# Side-chain edits in a minibinder against a Streptomyces AfsR/SARP regulator

The starting design was a 93-residue, three-helix minibinder that lay with its second helix and the following loop against an AfsR/SARP family transcriptional regulator from Streptomyces.

Target sequence: MPDTHATGRAPHDANAPDDAGTSDDAAVEVRCLGDFSVTLQGTPVLKWRAGKARHLFQYLVMNRGRLMLREHLYEALWPGSEWTPTSSSLKVAMHALRQVLRTEPGGQGQPAVTIEYRDHGYILHADRVWVDAEEMERNLEVGALAERRGDTAAATAHYWQTVTLYRGEFLPGETTDWVAEQREWTRSTVLRALHRLRELALRDAEYAEATQYCRQILDVDPYQEEAYQTLMYVHGKRGELGSVKSWHDVCARRLSQGLDAQPAPRTRRLLDDALHGRLAPLM

Starting binder: SEKEKESAKIIKKIKKELEKKLKKIKKALKKVPEKAKDELLKEYKALLERVARAIQYLGGQLGEFSEKTQNKIKDKQMKKLDKLMEKVEKAAQ

Structure prediction before any mutation:
Amino acid sequence: MPDTHATGRAPHDANAPDDAGTSDDAAVEVRCLGDFSVTLQGTPVLKWRAGKARHLFQYLVMNRGRLMLREHLYEALWPGSEWTPTSSSLKVAMHALRQVLRTEPGGQGQPAVTIEYRDHGYILHADRVWVDAEEMERNLEVGALAERRGDTAAATAHYWQTVTLYRGEFLPGETTDWVAEQREWTRSTVLRALHRLRELALRDAEYAEATQYCRQILDVDPYQEEAYQTLMYVHGKRGELGSVKSWHDVCARRLSQGLDAQPAPRTRRLLDDALHGRLAPLM
Amino acid sequence: SEKEKESAKIIKKIKKELEKKLKKIKKALKKVPEKAKDELLKEYKALLERVARAIQYLGGQLGEFSEKTQNKIKDKQMKKLDKLMEKVEKAAQ
Repeated sequence: MPDTHATGRAPHDANAPDDAGTSDDAAVEVRCLGDFSVTLQGTPVLKWRAGKARHLFQYLVMNRGRLMLREHLYEALWPGSEWTPTSSSLKVAMHALRQVLRTEPGGQGQPAVTIEYRDHGYILHADRVWVDAEEMERNLEVGALAERRGDTAAATAHYWQTVTLYRGEFLPGETTDWVAEQREWTRSTVLRALHRLRELALRDAEYAEATQYCRQILDVDPYQEEAYQTLMYVHGKRGELGSVKSWHDVCARRLSQGLDAQPAPRTRRLLDDALHGRLAPLM
Repeated sequence: SEKEKESAKIIKKIKKELEKKLKKIKKALKKVPEKAKDELLKEYKALLERVARAIQYLGGQLGEFSEKTQNKIKDKQMKKLDKLMEKVEKAAQ
């Protein structure tokens, strides 16, 4: 498993403040992108009880500080099931979760995470929480601000941090609607960072980097036509016309099979331009 | 641009229509006997994902497609949703 600080190859972040909520400063560290993990005061949580305790924690920590009514928890964690005021599934899951939170080693005095019952609902309380998905969003926002002020080096660093935090999809294996929504949001976030990086690389004629970003884009979402357009452009500039045709055909096949769609007019024009020697700089 | 703003409005409407249909299917699935529900729920989740991909694709093509083309993509997703709804309704009888 890669450690983002040990092997991440993250570029130096010239403009990020050192105290901007890094995982090293967290009392509670939660990683939702790729393999799920939780660290409480430096100690990993290795054992989750079977059933819904892990998923309950995932939902509560993403909504920390907010009162989550019992009916909302049942809808979020047991979709499609009927529940009544006498149902015990939530109480059983909550009991298991509280056992996990209480039995962590090194927890002298006050626990890092507590769960309060109030007003027919639950509130998760925790201080100094770091969540990879939240950090990913923050870096995209800071990168965009840096780019708007013309600080390309800072923008690139923050966009790259966004990409390195996205180690995989949000909470893989969970099928609830709230996870599906978060999964789409985090996918959109990493795609925006990758597209900014792709465009910046193209402006500087860094075609190897642009190609790599395109591959990463297509690994996340095979329907991202701008990535195919960039690959076609780069190969076209190199006179590799067979590769231009091949990437166009991959794009067309994936769109047809996955979405019952055809390539956009711009993609088709790019193929024609490449085959006839009409490629303009930056398209 | 003005084309991109108009396209975004159309996509918003398409998203609302597709999500409304998905919500109706989810509600109808609650009435299906437990024995028949698992396979239909799998189909529902697959279409939920496909609809999400279609909406994101349209959002990435702002100004590239006419309203007619955008609606054709919606209609193809809606056809799949209508077929699932039919299966769900039969299973709930």

Along helix 2, the binder's Lys45 met target Thr175, while its Glu49, Arg50 and Arg53 formed salt bridges with target Arg187, Asp260 and Glu184, respectively. Binder Tyr57 rested against target Leu255 and Leu259, and the binder's loop covered target Ala264 and Pro265. From the flanking helices, binder Lys26 paired with target Asp177, and binder Lys80 with target Asp260.

All structures and outcomes here were computed, not measured. Each mutant was built on and compared with the incumbent, the best design up to that point.

## 1. K45Y

K45Y was predicted to be highly beneficial for binding. In helix 2, the lysine had touched only target Thr175, hydrogen-bonding to its backbone. The tyrosine lay along target Thr175, Thr176 and Asp177 and hydrogen-bonded to both the backbone and side chain of Asp177. That broader fit probably outweighed losses elsewhere, including binder Arg53's salt bridge to target Glu184. This mutant became the incumbent.

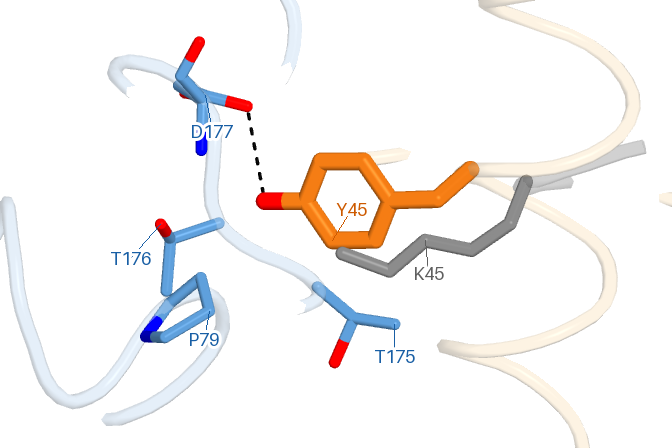
K45Y beside target Thr175, Thr176 and Asp177, with the old side chain gray, the new one orange and target residues blue. Each close-up shows one of several predicted models, with close polar atoms joined by dashes; the discussion ignores those that don't recur across predictions.

## 2. Y44K

Y44K was a setback for predicted binding and was dropped. This helix 2 tyrosine had only grazed target Asp177, whereas lysine formed a salt bridge with it. The contacts do not explain the decline, though an exposed ion pair often repays little of its desolvation cost.

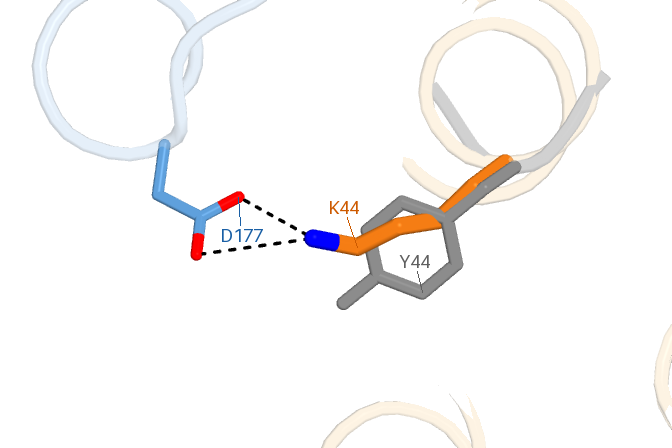
Y44K beside target Asp177.

## 3. E64W

With E64W, modelled binding was compromised, so the incumbent stayed. The loop glutamate had touched target Ala264 and hydrogen-bonded to the backbone of target Arg266. Tryptophan traded both for contact with target Pro265, suggesting that extra nonpolar surface could not replace a well-placed hydrogen-bond acceptor.

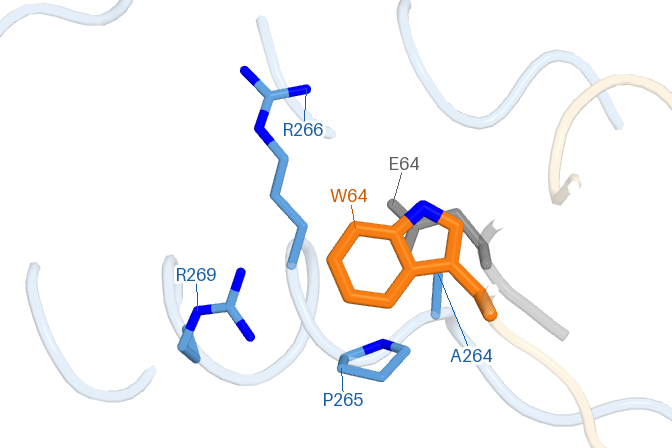
E64W near target Ala264, Pro265, Arg266 and Arg269.

## 4. L29H

Computed binding deteriorated after L29H, and the edit was set aside. The leucine in helix 1 had merely brushed target Gly80, and histidine made no lasting contact. With so little interface involved, the cost may have come from poorer packing within the binder.

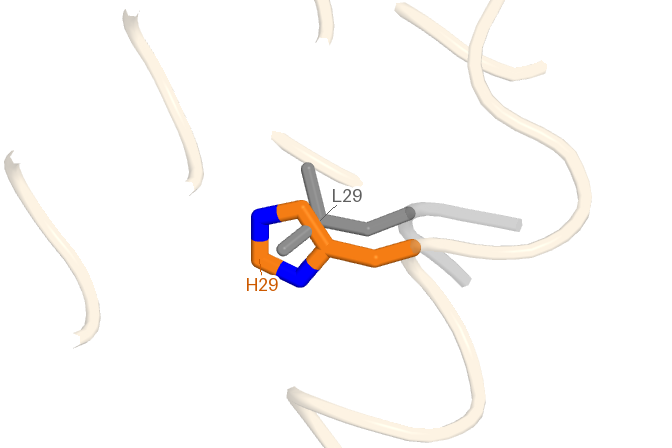
L29H, with no target residue close enough to be drawn.

## 5. K37Q

With K37Q applied, predicted binding was roughly maintained. Both side chains reached from helix 2 to touch target Gly80 and hydrogen-bond to its backbone, so a neutral donor apparently served as well as a charged one. The incumbent kept Lys37.

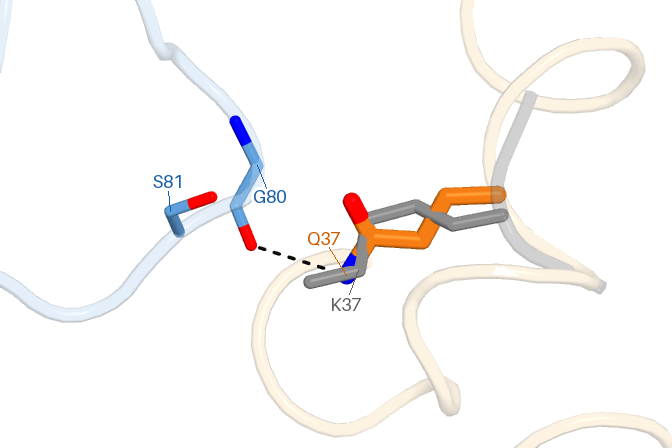
K37Q beside target Gly80 and Ser81.

## 6. R53F/Q56N

Given R53F/Q56N, the binder was expected to bind better. In helix 2, Arg53 had touched target Tyr223 while sitting near the like charge of target Arg187. Phenylalanine removed that pairing and settled against target Arg187, Asp221 and Tyr223. Binder Asn56 preserved the glutamine's hydrogen bond to target Glu184, while binder Gln61 lost its bond to target Glu225. The ring is a plausible contributor, but neither edit was tested alone. Both entered the incumbent.

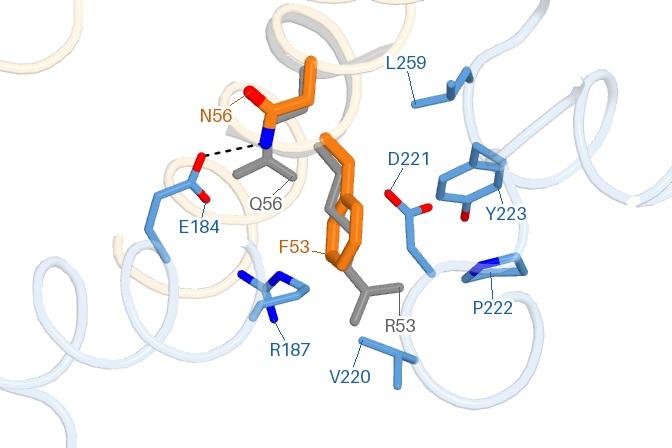
R53F/Q56N among target Glu184, Arg187, Asp221 and Tyr223.

## 7. Y45S

Y45S was predicted to be detrimental to binding, and Tyr45 stayed. The tyrosine had spanned target Thr175, Thr176, Asp177 and Ala180, whereas serine reached only Thr175. It still offered a hydroxyl, but presumably on too short a side chain to keep the hydrogen bonds to Asp177.

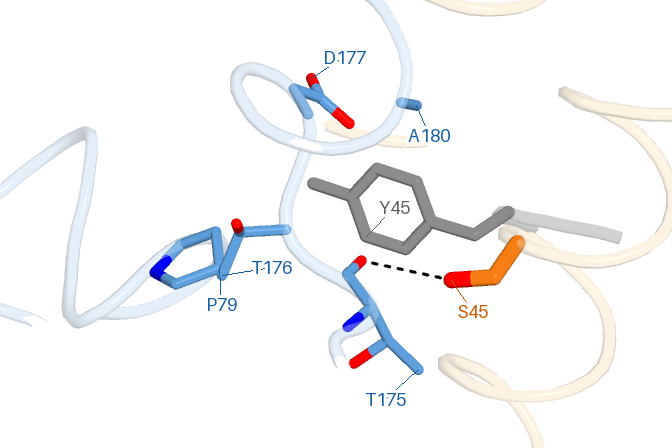
Y45S beside target Thr175, Thr176, Asp177 and Ala180.

## 8. Q61N

Q61N was an improvement for modelled binding. The loop glutamine had been resting against target Glu225 without a hydrogen bond. Asparagine, one methylene shorter, formed one, probably because its amide was better placed for the carboxylate. Binder Arg50 also gained contact with target Leu259. The edit was carried forward.

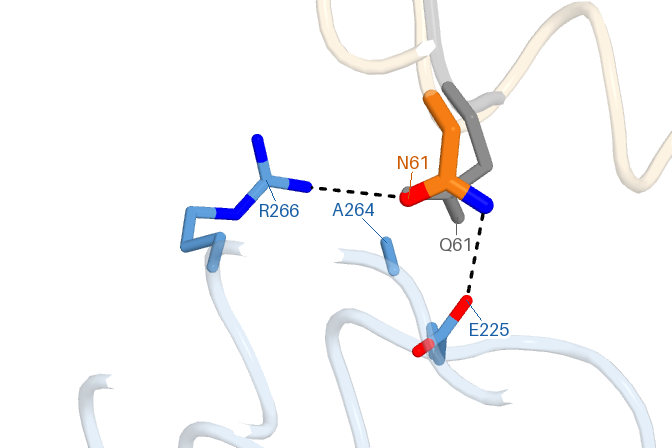
Q61N near target Glu225, Ala264 and Arg266.

## 9. F65N

F65N compromised predicted binding and was not kept. The loop phenylalanine had covered target Ala264 and Pro265, a nonpolar patch on which asparagine found no stable hold. Binder Asn61 also lost its hydrogen bond to target Glu225, and binder Arg50 its salt bridge to target Asp260, so the ring may have steadied a wider area.

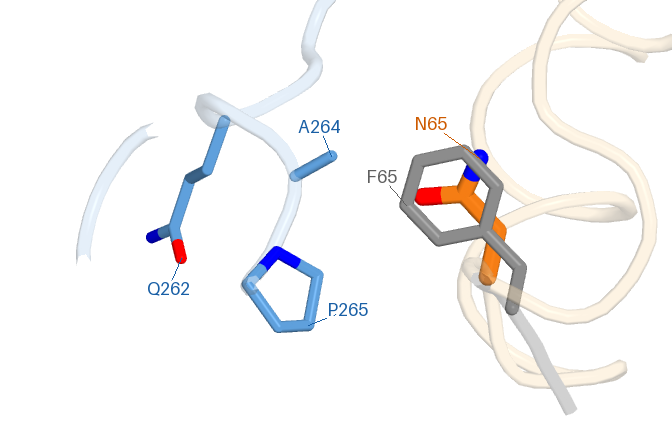
F65N near target Gln262, Ala264 and Pro265.

## 10. K26G/E64N

Computed binding deteriorated sharply after K26G/E64N, leaving the incumbent in place. Glycine in helix 1 gave up the lysine's salt bridge to target Asp177 and its contact with target Pro79, and may have loosened the helix. In the loop, asparagine lost the glutamate's hold on target Ala264 and Arg266 and only skimmed Pro265. Either edit, or both, could have caused the drop.

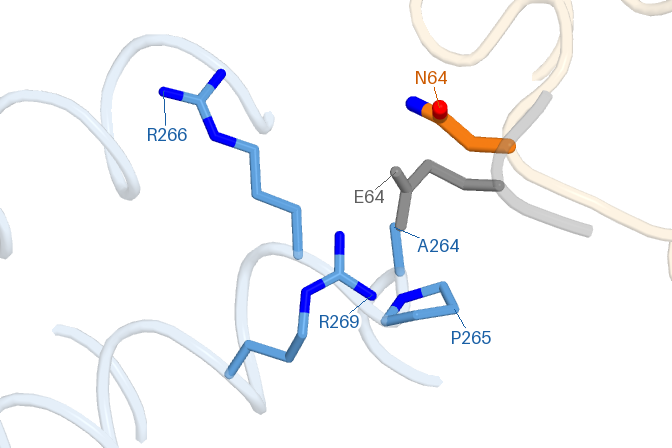
E64N near target Ala264, Pro265, Arg266 and Arg269.

## 11. F53D

With F53D applied, predicted binding was greatly reduced, so Phe53 stayed. Aspartate gained a salt bridge to target Arg187 but brought its negative charge close to target Asp221. Binder Arg50 also lost its contacts with target Gly258, Leu259 and Asp260. A site flanked by both charges seemed to suit a neutral ring better.

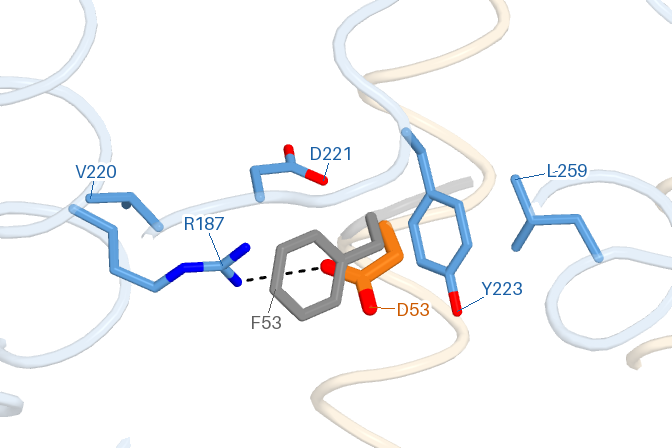
F53D among target Arg187, Asp221 and Tyr223.

## 12. K30E

Given K30E, the binder was expected to bind about as well as before. Either side chain leaned from helix 1 onto target Gly80, suggesting that charge mattered little at this edge. The incumbent retained Lys30.

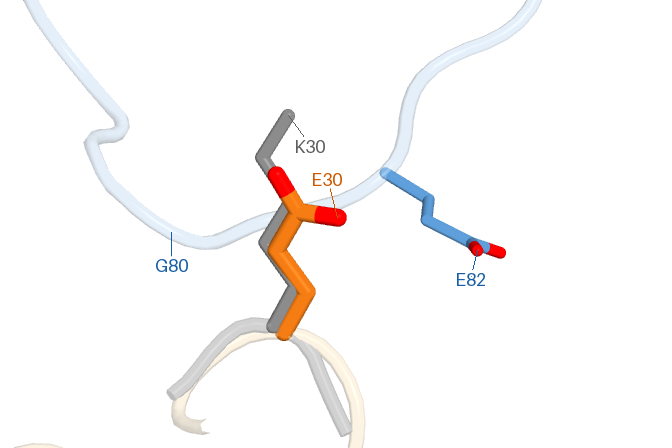
K30E near target Gly80 and Glu82.

## 13. A54I/E64G

A54I/E64G was predicted to be strongly detrimental to binding, and neither edit was kept. Isoleucine in helix 2 made fuller contact with target Leu259 than alanine had. Glycine in the loop lost the contacts with target Ala264 and Arg266, including the backbone hydrogen bond. That loss echoed the other mutants at position 64, although crowding by the isoleucine could not be excluded.

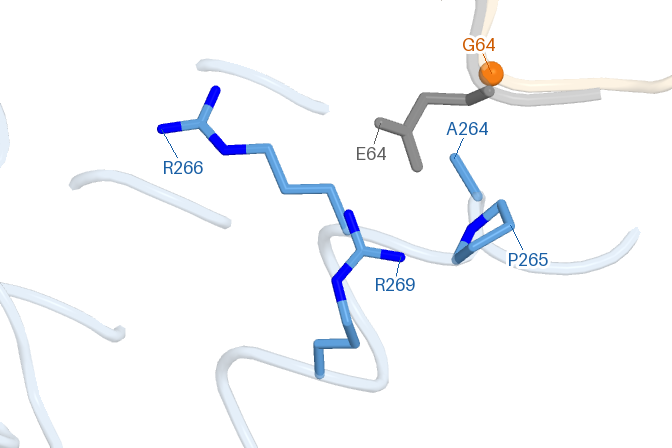
E64G near target Ala264, Pro265, Arg266 and Arg269.

## 14. F65W

F65W was a setback for computed binding and was discarded. Tryptophan kept the loop's contacts with target Ala264 and Pro265 and added target Gln262 and Pro263. Those contacts do not account for the result, but the larger ring may have strained the loop.

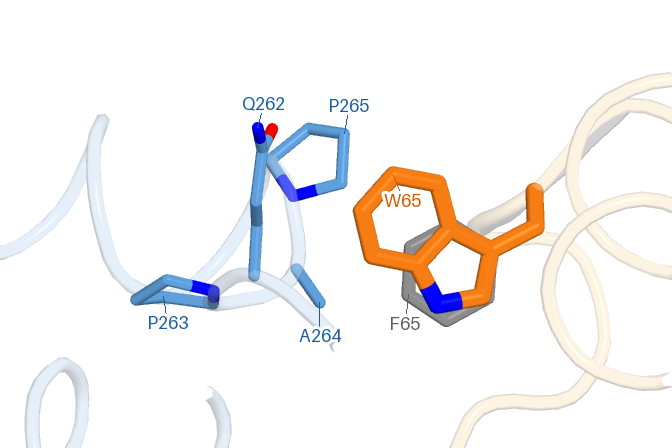
F65W along target Gln262, Pro263, Ala264 and Pro265.

## 15. F53H

With F53H, modelled binding was compromised, and the incumbent stood. Histidine still touched target Arg187 and Tyr223 but no longer Asp221. Its smaller, more polar ring probably filled the site less well.

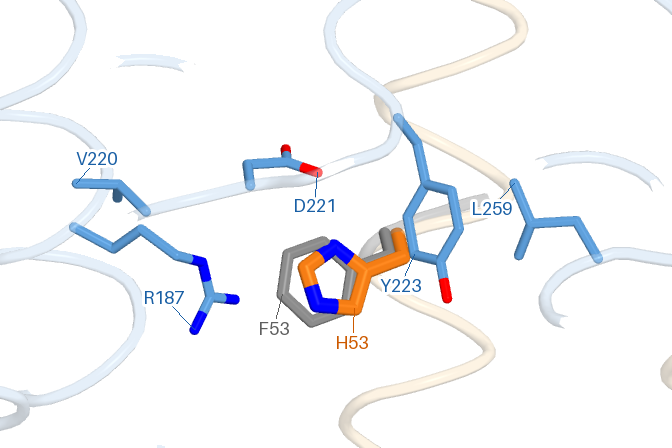
F53H among target Arg187, Asp221 and Tyr223.

## 16. Y45K/F53R

Predicted binding deteriorated greatly after Y45K/F53R, which restored two starting residues in helix 2. Lysine touched only target Thr175 and lost the hydrogen bonds to target Asp177. Arginine kept the ring's neighbors and formed a salt bridge with target Asp221, but again sat close to positively charged target Arg187. The cost could not be divided between the edits, and both were rejected.

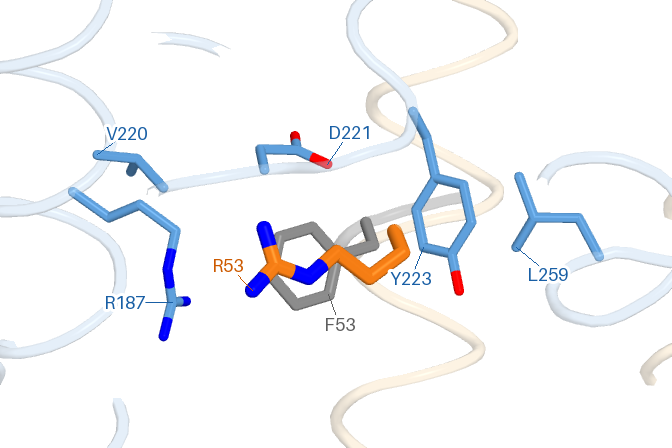
F53R among target Arg187, Asp221 and Tyr223.

## The best design and what the target wants

The best design carried K45Y/R53F/Q56N/Q61N. It was predicted to bind far better than the start, with a confidently modelled interface.

Final binder: SEKEKESAKIIKKIKKELEKKLKKIKKALKKVPEKAKDELLKEYYALLERVAFAINYLGGNLGEFSEKTQNKIKDKQMKKLDKLMEKVEKAAQ

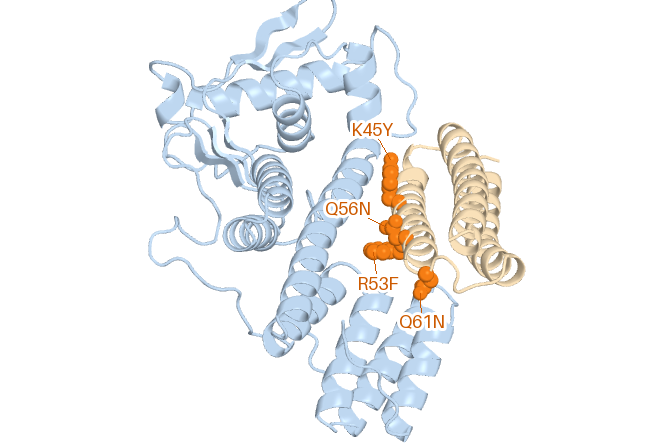
The final complex, with the target pale blue, the binder pale orange and the side chains of K45Y/R53F/Q56N/Q61N as orange spheres.

On the binder's helix 2, the predictions favored two aromatic residues: tyrosine at 45, long enough to cover target Thr175 through Asp177 and hydrogen-bond there, and phenylalanine at 53, between target Arg187, Asp221 and Tyr223. In the binder's loop, they favored asparagine at 61 for target Glu225, glutamate at 64 for the backbone of target Arg266, and phenylalanine at 65 for target Ala264 and Pro265.

Binder Lys26, Glu49 and Arg50 supplied salt bridges and Tyr57 covered the target's leucines, though none was edited alone. Binder positions 30 and 37 tolerated the charge changes tried.

The predictions argued against charge or histidine at binder position 53, a short side chain at 45, and the replacements tried for Leu29, Tyr44, Glu64 and Phe65. An extra salt bridge or a larger ring was no guarantee of better predicted binding, which seemed to depend on a side chain matching both the shape and the surrounding charges of its site.